# Fitting a minibinder to an ArsR-type protein

A glutamine on one of the target's helices stands out in this site, because both helices of the starting binder touch it. The target is a bacterial HTH arsR-type domain-containing protein, and the binder is a 72-residue minibinder. All structures and outcomes here come from computed models of the complex and its interface, and none has been measured.

Target sequence: MKTSASKNEIIKRELDQLFGEQNINIEIAAQCLKVMSHPARLRILCALRGGEQTVQNLEYYTGIKQSTLSQHLALLKSRGVLVSRRETTYSFYRFSNDQITQLFDLIKEVFCT

Starting binder: PPSLLGIILFIPALAALLRAMAAVFALIDAEQGGTGEEIRRARREVDRQLRNARRAIRRWKRQKRRDEEAAQ

Folding the sequences together gives this model.
């Protein structure tokens, strides 16, 4: 009863919950991981944790060239992760909701603490 | 090396994080085309899953710290 099989049963139950009946829309989770799987996008998101930023500030903080930065910002906006607004000649970017910010804080706790 | 308890706690922490990721992206989709009720439901689900993930990750991280201290 209390053997290696018991350990294996616990692990199997957790894996079944991960991929099975009560659990996860794996397709949506994979889409989230794709958004986060690029170093440039992670640096952009880290720069935005303190509030909205102009494109010029993002270029300065991340060190990412404007052409590459524009591509990543467009992807993040098209996925709904960021929103932008224009004020005079400046474009500002921010997280589209606080829940995304909280999610990235948790990801940081797992990988960066 | 991690303890058995550390390994056992990592699986639910990973699962909870993945559920939170899926919930957040479902909320993004609801905000783009859903009704007000669908958005409110999705937001409540995100808040629930973020709490679950935070709890599971903290439990795992506490055990990870204990494992590292025991190895010193």

That glutamine is the target's Gln99. Each trial makes one or more mutations in the parent, meaning the best binder so far, and is compared with it.

## 1. Leu18Pro and Ile28Leu

What happens when helix 1 takes Leu18Pro and Ile28Leu together? Predicted affinity is far lower. In the parent, binder Leu18 rests on target Ile24, and binder Ile28 meets target Gly80, Val81 and Ile100. The variant cannot be placed reliably. Proline lacks the backbone NH that a helix uses for hydrogen bonding, making it the likelier cause, though this trial cannot separate the two mutations.

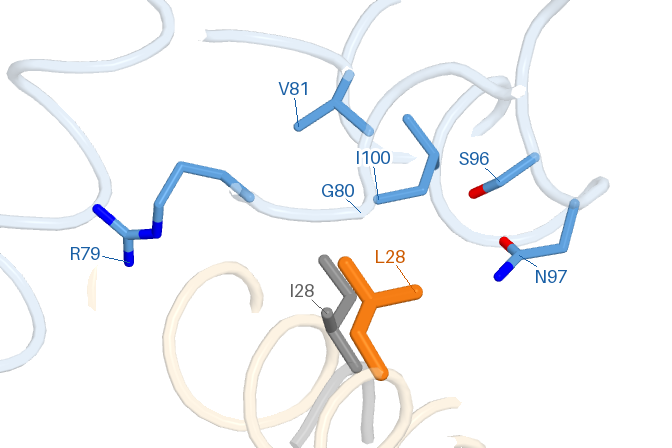
Ile28Leu near target Gly80, Val81 and Ile100, with the old side chain gray, the new one orange and target residues blue. The close-ups each come from a single predicted structure, whose polar contacts are dashed; only those that persist from model to model count as bonds in the text.

## 2. Ala15Lys and Met21Trp

How does helix 1 respond to Ala15Lys with Met21Trp? The pair is predicted to destabilize the complex greatly, leaving no dependable pose. Binder Ala15 originally touches target Leu18, while binder Met21 sits among target Cys32, Leu33, Leu103 and Ile107. Either a charge beside leucine or a bulky ring in that hydrophobic pocket could be responsible.

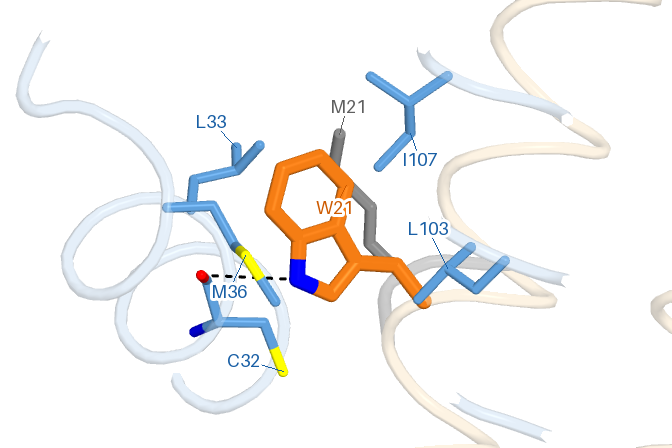
Met21Trp among target Cys32, Leu33, Met36, Leu103 and Ile107.

## 3. Ile28Ala

What does Ile28Ala do on its own? Predicted binding is reduced. Alanine still reaches target Gly80 but loses Val81 and Ile100, which suggests that this spot needs a longer hydrophobic side chain. New contacts elsewhere, with target Leu15 and Met36, do not make up the difference.

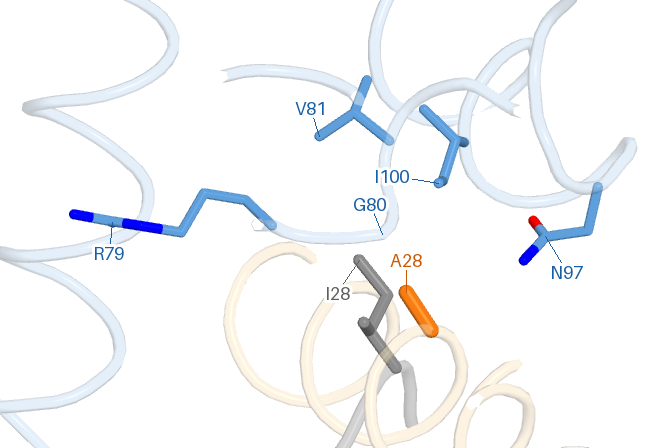
Ile28Ala beside target Gly80, Val81 and Ile100.

## 4. Ala26Arg

And if Ala26Arg puts a long, charged side chain on helix 1? Predicted affinity is higher, and this variant becomes the parent. Alanine only grazes target Ile28, whereas arginine lies against it and hydrogen-bonds to target Asn25. A larger polar residue may suit this edge of the site, although that need not depend on the particular hydrogen bond.

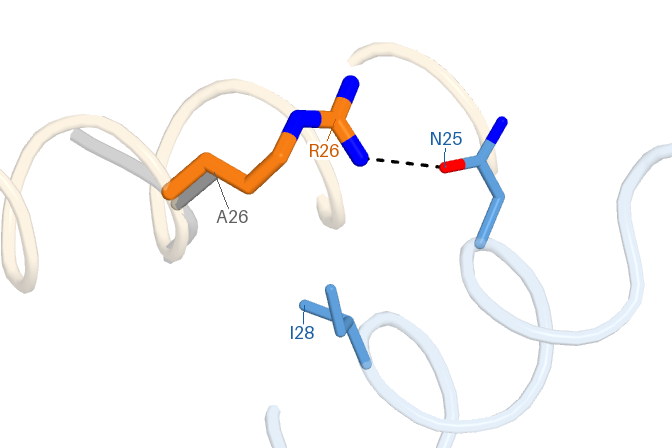
Ala26Arg with target Asn25 and Ile28.

## 5. Ala22Pro

What follows from Ala22Pro, within helix 1? Predicted binding is essentially unchanged, so the parent stays. Proline keeps alanine's contact with target Ile28 and loses the one with Asn25. Nearby packing thins, while the binder's N-terminal end gains contacts with target Ile10, Ile11 and Leu15. These shifts may offset each other, and they caution against assuming that every proline in a helix is costly.

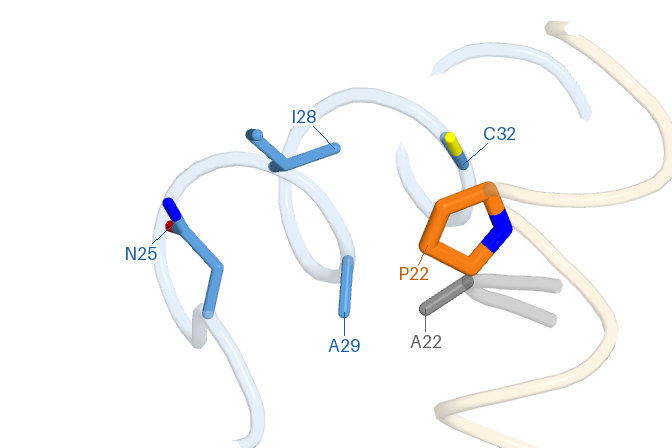
Ala22Pro facing target Asn25, Ile28, Ala29 and Cys32.

## 6. Arg26His and Ala53Gly

How do Arg26His in helix 1 and Ala53Gly in helix 2 combine? Predicted affinity is about the same, and neither is kept. Histidine gives up the hydrogen bond to target Asn25 and only brushes target Ile28, while binder position 53 hardly reaches target Leu106 in either form. The hydrogen bond therefore looks dispensable, unless new packing elsewhere masks its loss.

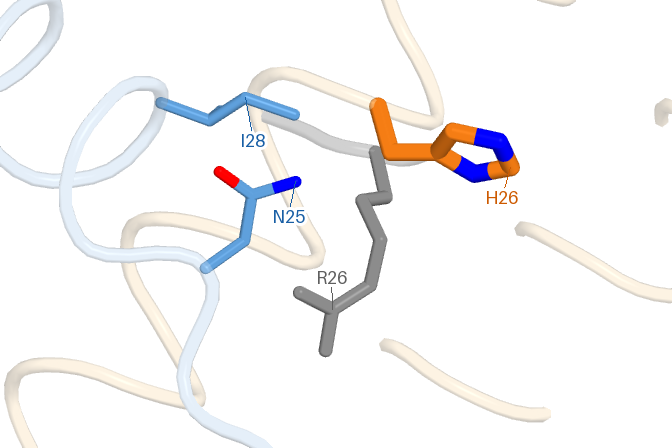
Arg26His next to target Asn25 and Ile28.

## 7. Val46Ile

What is the effect of one more carbon in helix 2, through Val46Ile? The mutation is computed to be unfavorable. Both side chains lean on target Gln99, so the contacts do not explain the result. There may simply be little spare room beside the glutamine.

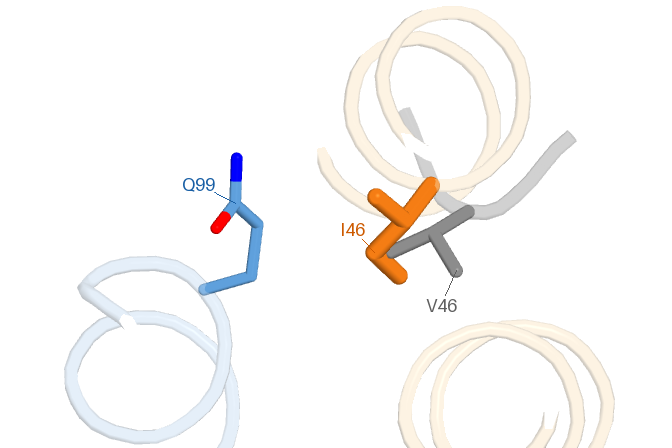
Val46Ile beside target Gln99.

## 8. Leu50Gln

How does the binder fare with Leu50Gln, a polar replacement of similar size? Predicted binding is sharply reduced. From helix 2, Leu50 covers target Gln99, Gln102 and Leu103, and with glutamine the model finds no convincing arrangement. Although the target's glutamines have polar tips, their carbon stems and Leu103 probably form a surface that prefers a hydrophobic partner.

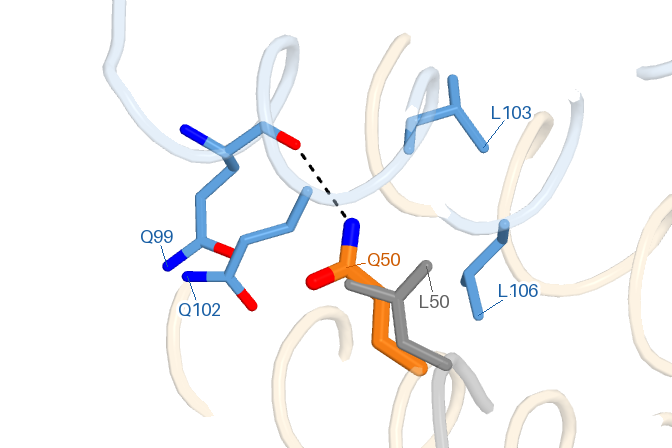
Leu50Gln among target Gln99, Gln102, Leu103 and Leu106.

## 9. Phe25Tyr

What comes of adding a hydroxyl with Phe25Tyr? Predicted affinity is lower. On helix 1, phenylalanine contacts target Ile28, Cys32, Val35 and Arg79. Tyrosine retains target Ile28 and both touches and hydrogen-bonds to Gln31, but leaves the others. The new bond seems a poor trade for the ring's original seat.

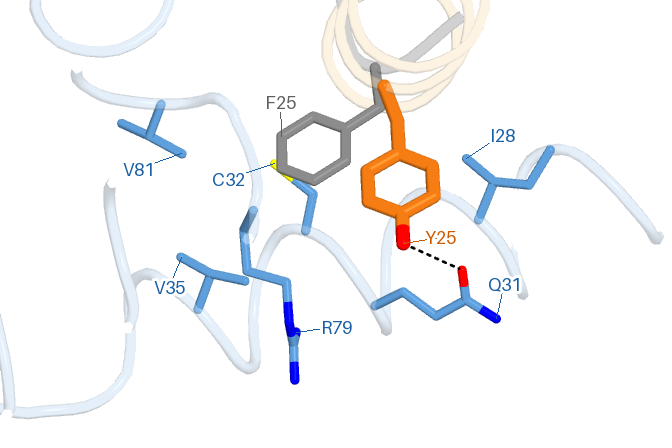
Phe25Tyr with target Ile28, Gln31, Cys32, Val35 and Arg79.

## 10. Asp47Ala and Lys61Glu

What if Asp47Ala and Lys61Glu alter the charges along helix 2? Together they are computed to be strongly unfavorable, and the binder's placement becomes uncertain. In the parent, Asp47 hydrogen-bonds to target Gln99, and Lys61 to the backbone of target Glu109. Alanine cannot make the first bond, and glutamate cannot donate the second and might repel Glu109. Either change could account for the result.

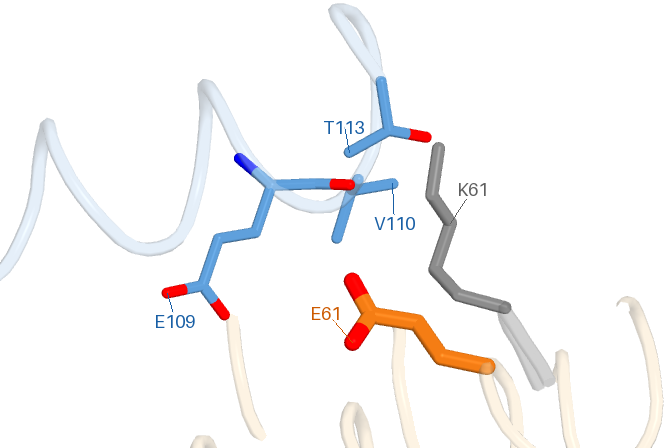
Lys61Glu near target Glu109, Val110 and Thr113.

## 11. Ile28Leu and Asp47Asn

How does Ile28Leu behave when paired with Asp47Asn? The combination is predicted to stabilize the complex, and both mutations pass into the parent. Leucine reaches target Gly80, Val81 and Ile100, where the outgoing parent's isoleucine misses Val81. Asparagine preserves the hydrogen bond to target Gln99 without a negative charge. A closer fit to the loop or a neutral bonding partner could each help, so neither earns the credit alone.

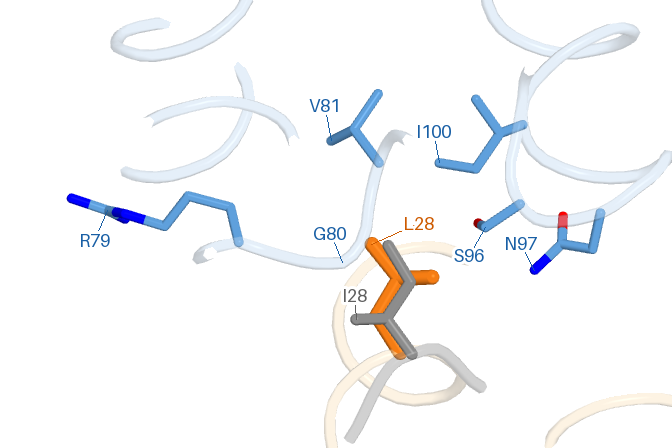
Ile28Leu against target Gly80, Val81, Asn97 and Ile100.

## 12. Ala22Val

What does the branched side chain of Ala22Val bring? Predicted binding is reduced. Valine touches target Ile28 and Ala29 just as alanine does, while binder Phe25 loses target Gln31 and binder Leu17 gains target Leu106. The contacts offer no clear cause, though branching so near the backbone may be awkward between closely set helices.

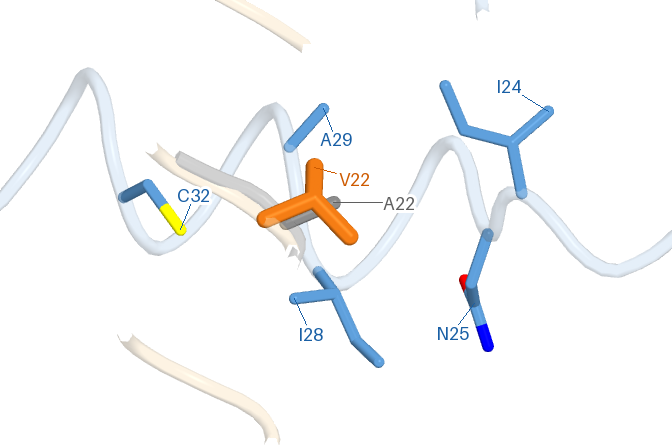
Ala22Val opposite target Asn25, Ile28 and Ala29.

## 13. Val46Ala

What does trimming helix 2 with Val46Ala do? Predicted binding is improved, and the mutation is carried forward. Alanine scarcely touches target Gln99, but binder Val24 and Arg43 now settle against that glutamine. Taken with Val46Ile, this suggests that a small residue here gives its neighbors room to close in.

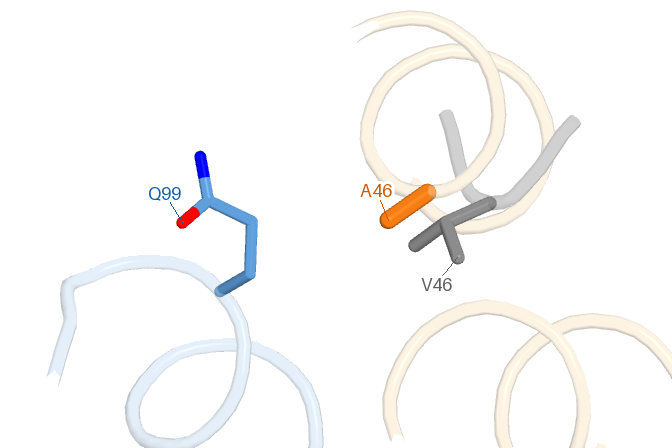
Val46Ala alongside target Gln99.

## 14. Leu4Ser and Glu31Asp

How do Leu4Ser and Glu31Asp, at opposite ends of helix 1, affect the complex? They are computed to be roughly neutral, and the parent is retained. Binder position 4 has no lasting target contact before or after. At binder position 31, the shorter aspartate still hydrogen-bonds to target Asn97, so either acid appears to serve.

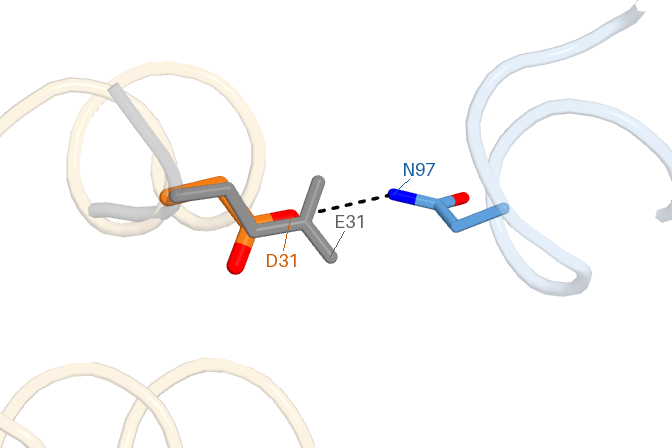
Glu31Asp with target Asn97.

## 15. Ile11Phe

What about an aromatic ring early in helix 1, from Ile11Phe? Predicted affinity hardly moves, and the mutation is left behind. Neither side chain holds a steady contact with the target in this parent. Farther along, binder Arg19 gains target Ile24 while binder Ala22 and Arg26 lose target Asn25, another hint that the Asn25 hydrogen bond is optional.

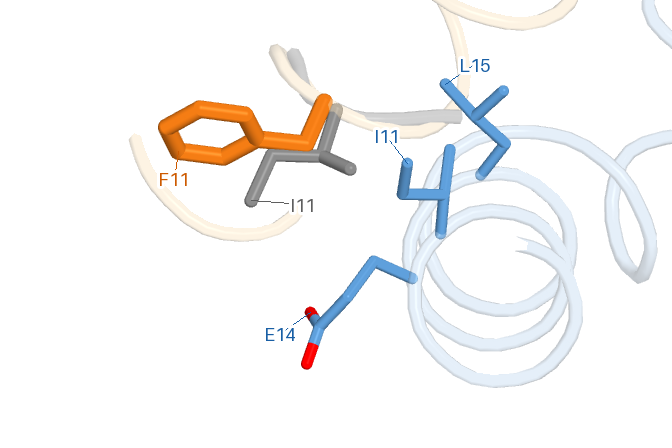
Ile11Phe with target Ile11, Glu14 and Leu15.

## 16. Met21Phe

How does Met21Phe compare with the parent? It is predicted to destabilize the complex. The ring keeps methionine's contacts with target Cys32, Leu33, Leu103 and Ile107 and exchanges Ala29 for Met36. Binder Ala22 also leaves target Ile28, while binder Phe25 gains target Val81 and Ile100. Flexible methionine may follow the pocket's shape, whereas a rigid ring makes its neighbors adjust.

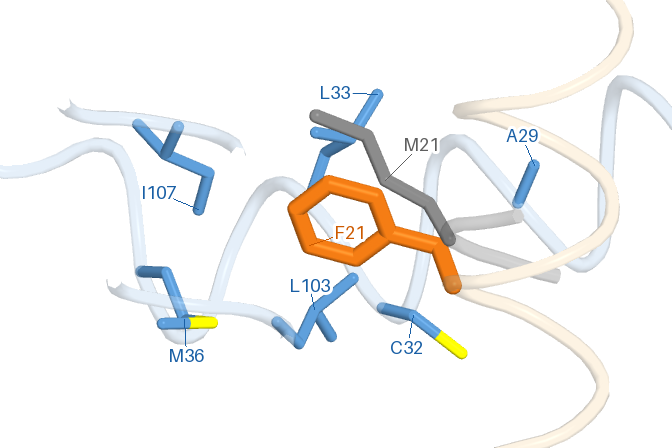
Met21Phe among target Ala29, Cys32, Leu33, Met36, Leu103 and Ile107.

## 17. Leu17Tyr

One helical turn away, what does Leu17Tyr do? Predicted affinity is much lower. Leucine only skims target Leu103, Leu106, Ile107 and Val110, and tyrosine presses on all but Val110. However, binder Met21 loses target Ile107, and binder Ala22 loses target Asn25 and Ile28. The ring seems to gain its contacts by displacing more valuable ones.

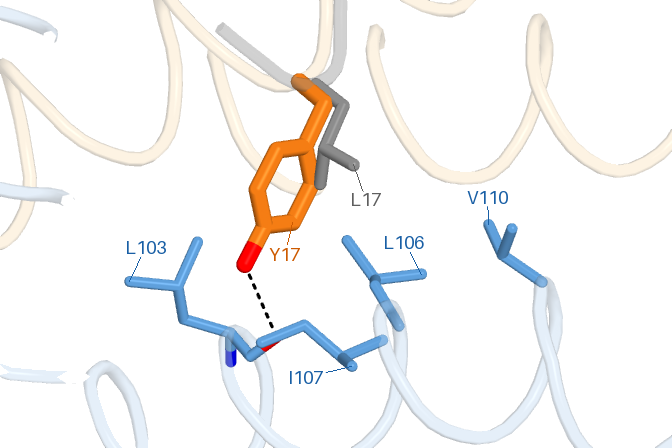
Leu17Tyr facing target Leu103, Leu106, Ile107 and Val110.

## 18. Phe25Tyr

What does Phe25Tyr do in the present parent? Once again it is computed to be unfavorable. Phenylalanine here rests on target Cys32 and Val35, while tyrosine contacts target Ile28, Gln31 and Cys32 and hydrogen-bonds to Arg79. Both tyrosine trials gain a polar partner and lose Val35, suggesting that the hydroxyl draws the ring off its hydrophobic patch.

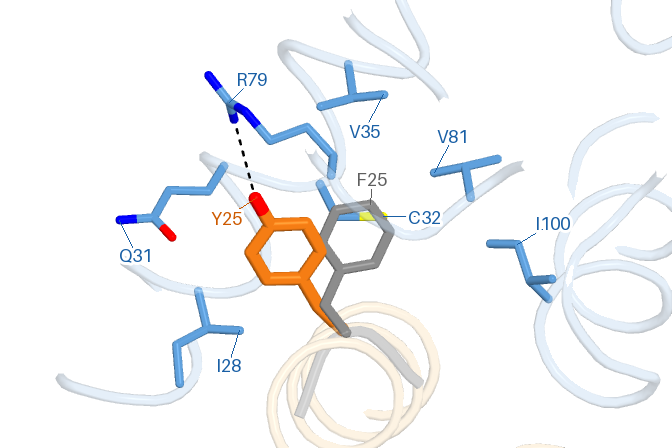
Phe25Tyr surrounded by target Ile28, Gln31, Cys32, Val35 and Arg79.

## 19. Leu28Tyr

What happens with Leu28Tyr, toward the end of helix 1? Predicted binding is greatly reduced. Tyrosine keeps target Gly80 but loses Val81 and Ile100. Binder Phe25 also loses target Val35, binder Arg43 loses target Gln99, and binder Gln32 no longer bonds to the backbone of target Ser78. Such widespread losses suggest that the ring is too large for the space beside the loop.

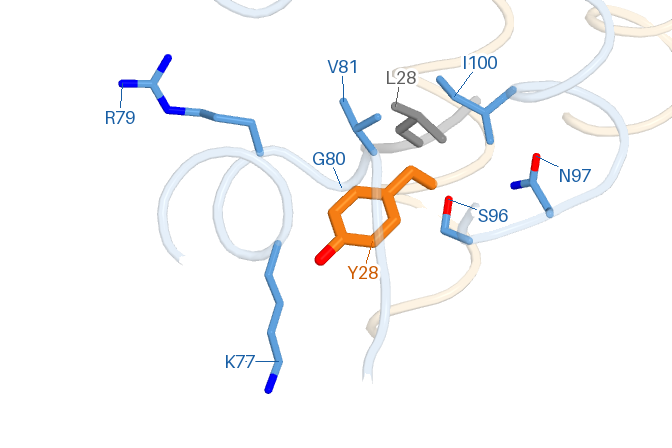
Leu28Tyr near target Arg79, Gly80, Val81 and Ile100.

## What this target wants from a binder

The best design is the parent established in trial 13, carrying Ala26Arg, Ile28Leu, Val46Ala and Asp47Asn. Its predicted affinity is far higher than that of the starting binder, and its interface is modelled with confidence.

Best binder: PPSLLGIILFIPALAALLRAMAAVFRLLDAEQGGTGEEIRRARREANRQLRNARRAIRRWKRQKRRDEEAAQ

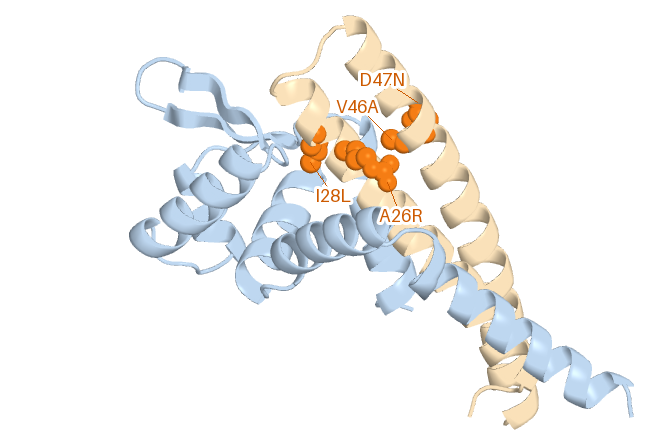
The whole final complex, with the target pale blue, the binder pale orange and side chains that differ from the start as orange spheres.

The predictions favor a hydrophobic center with closely matched shapes. On binder helix 1, that means flexible Met21 in the pocket around target Cys32, Leu33, Leu103 and Ile107, Phe25 against target Val35, and a medium aliphatic residue such as Leu28 beside target Gly80, Val81 and Ile100. On helix 2, Leu50 supplies nonpolar cover for target Gln99, Gln102 and Leu103.

Around this center, the models favor alanine at binder position 46 and prefer alanine to valine at 22. They also favor a larger polar residue at 26. Binder positions 31 and 47 offer hydrogen bonds to target Asn97 and Gln99, and Lys61 bonds to the backbone of target Glu109, though no trial isolates the worth of these bonds. Binder positions 4 and 11 appear tolerant.

The changes to avoid, by these predictions, are aromatic rings at binder positions 17, 21 and 28, a hydroxyl on Phe25, too short a side chain at 28, extra bulk at 46 and a polar residue at 50. On this target, a new contact seems to be worth little if it unseats the hydrophobic packing around it.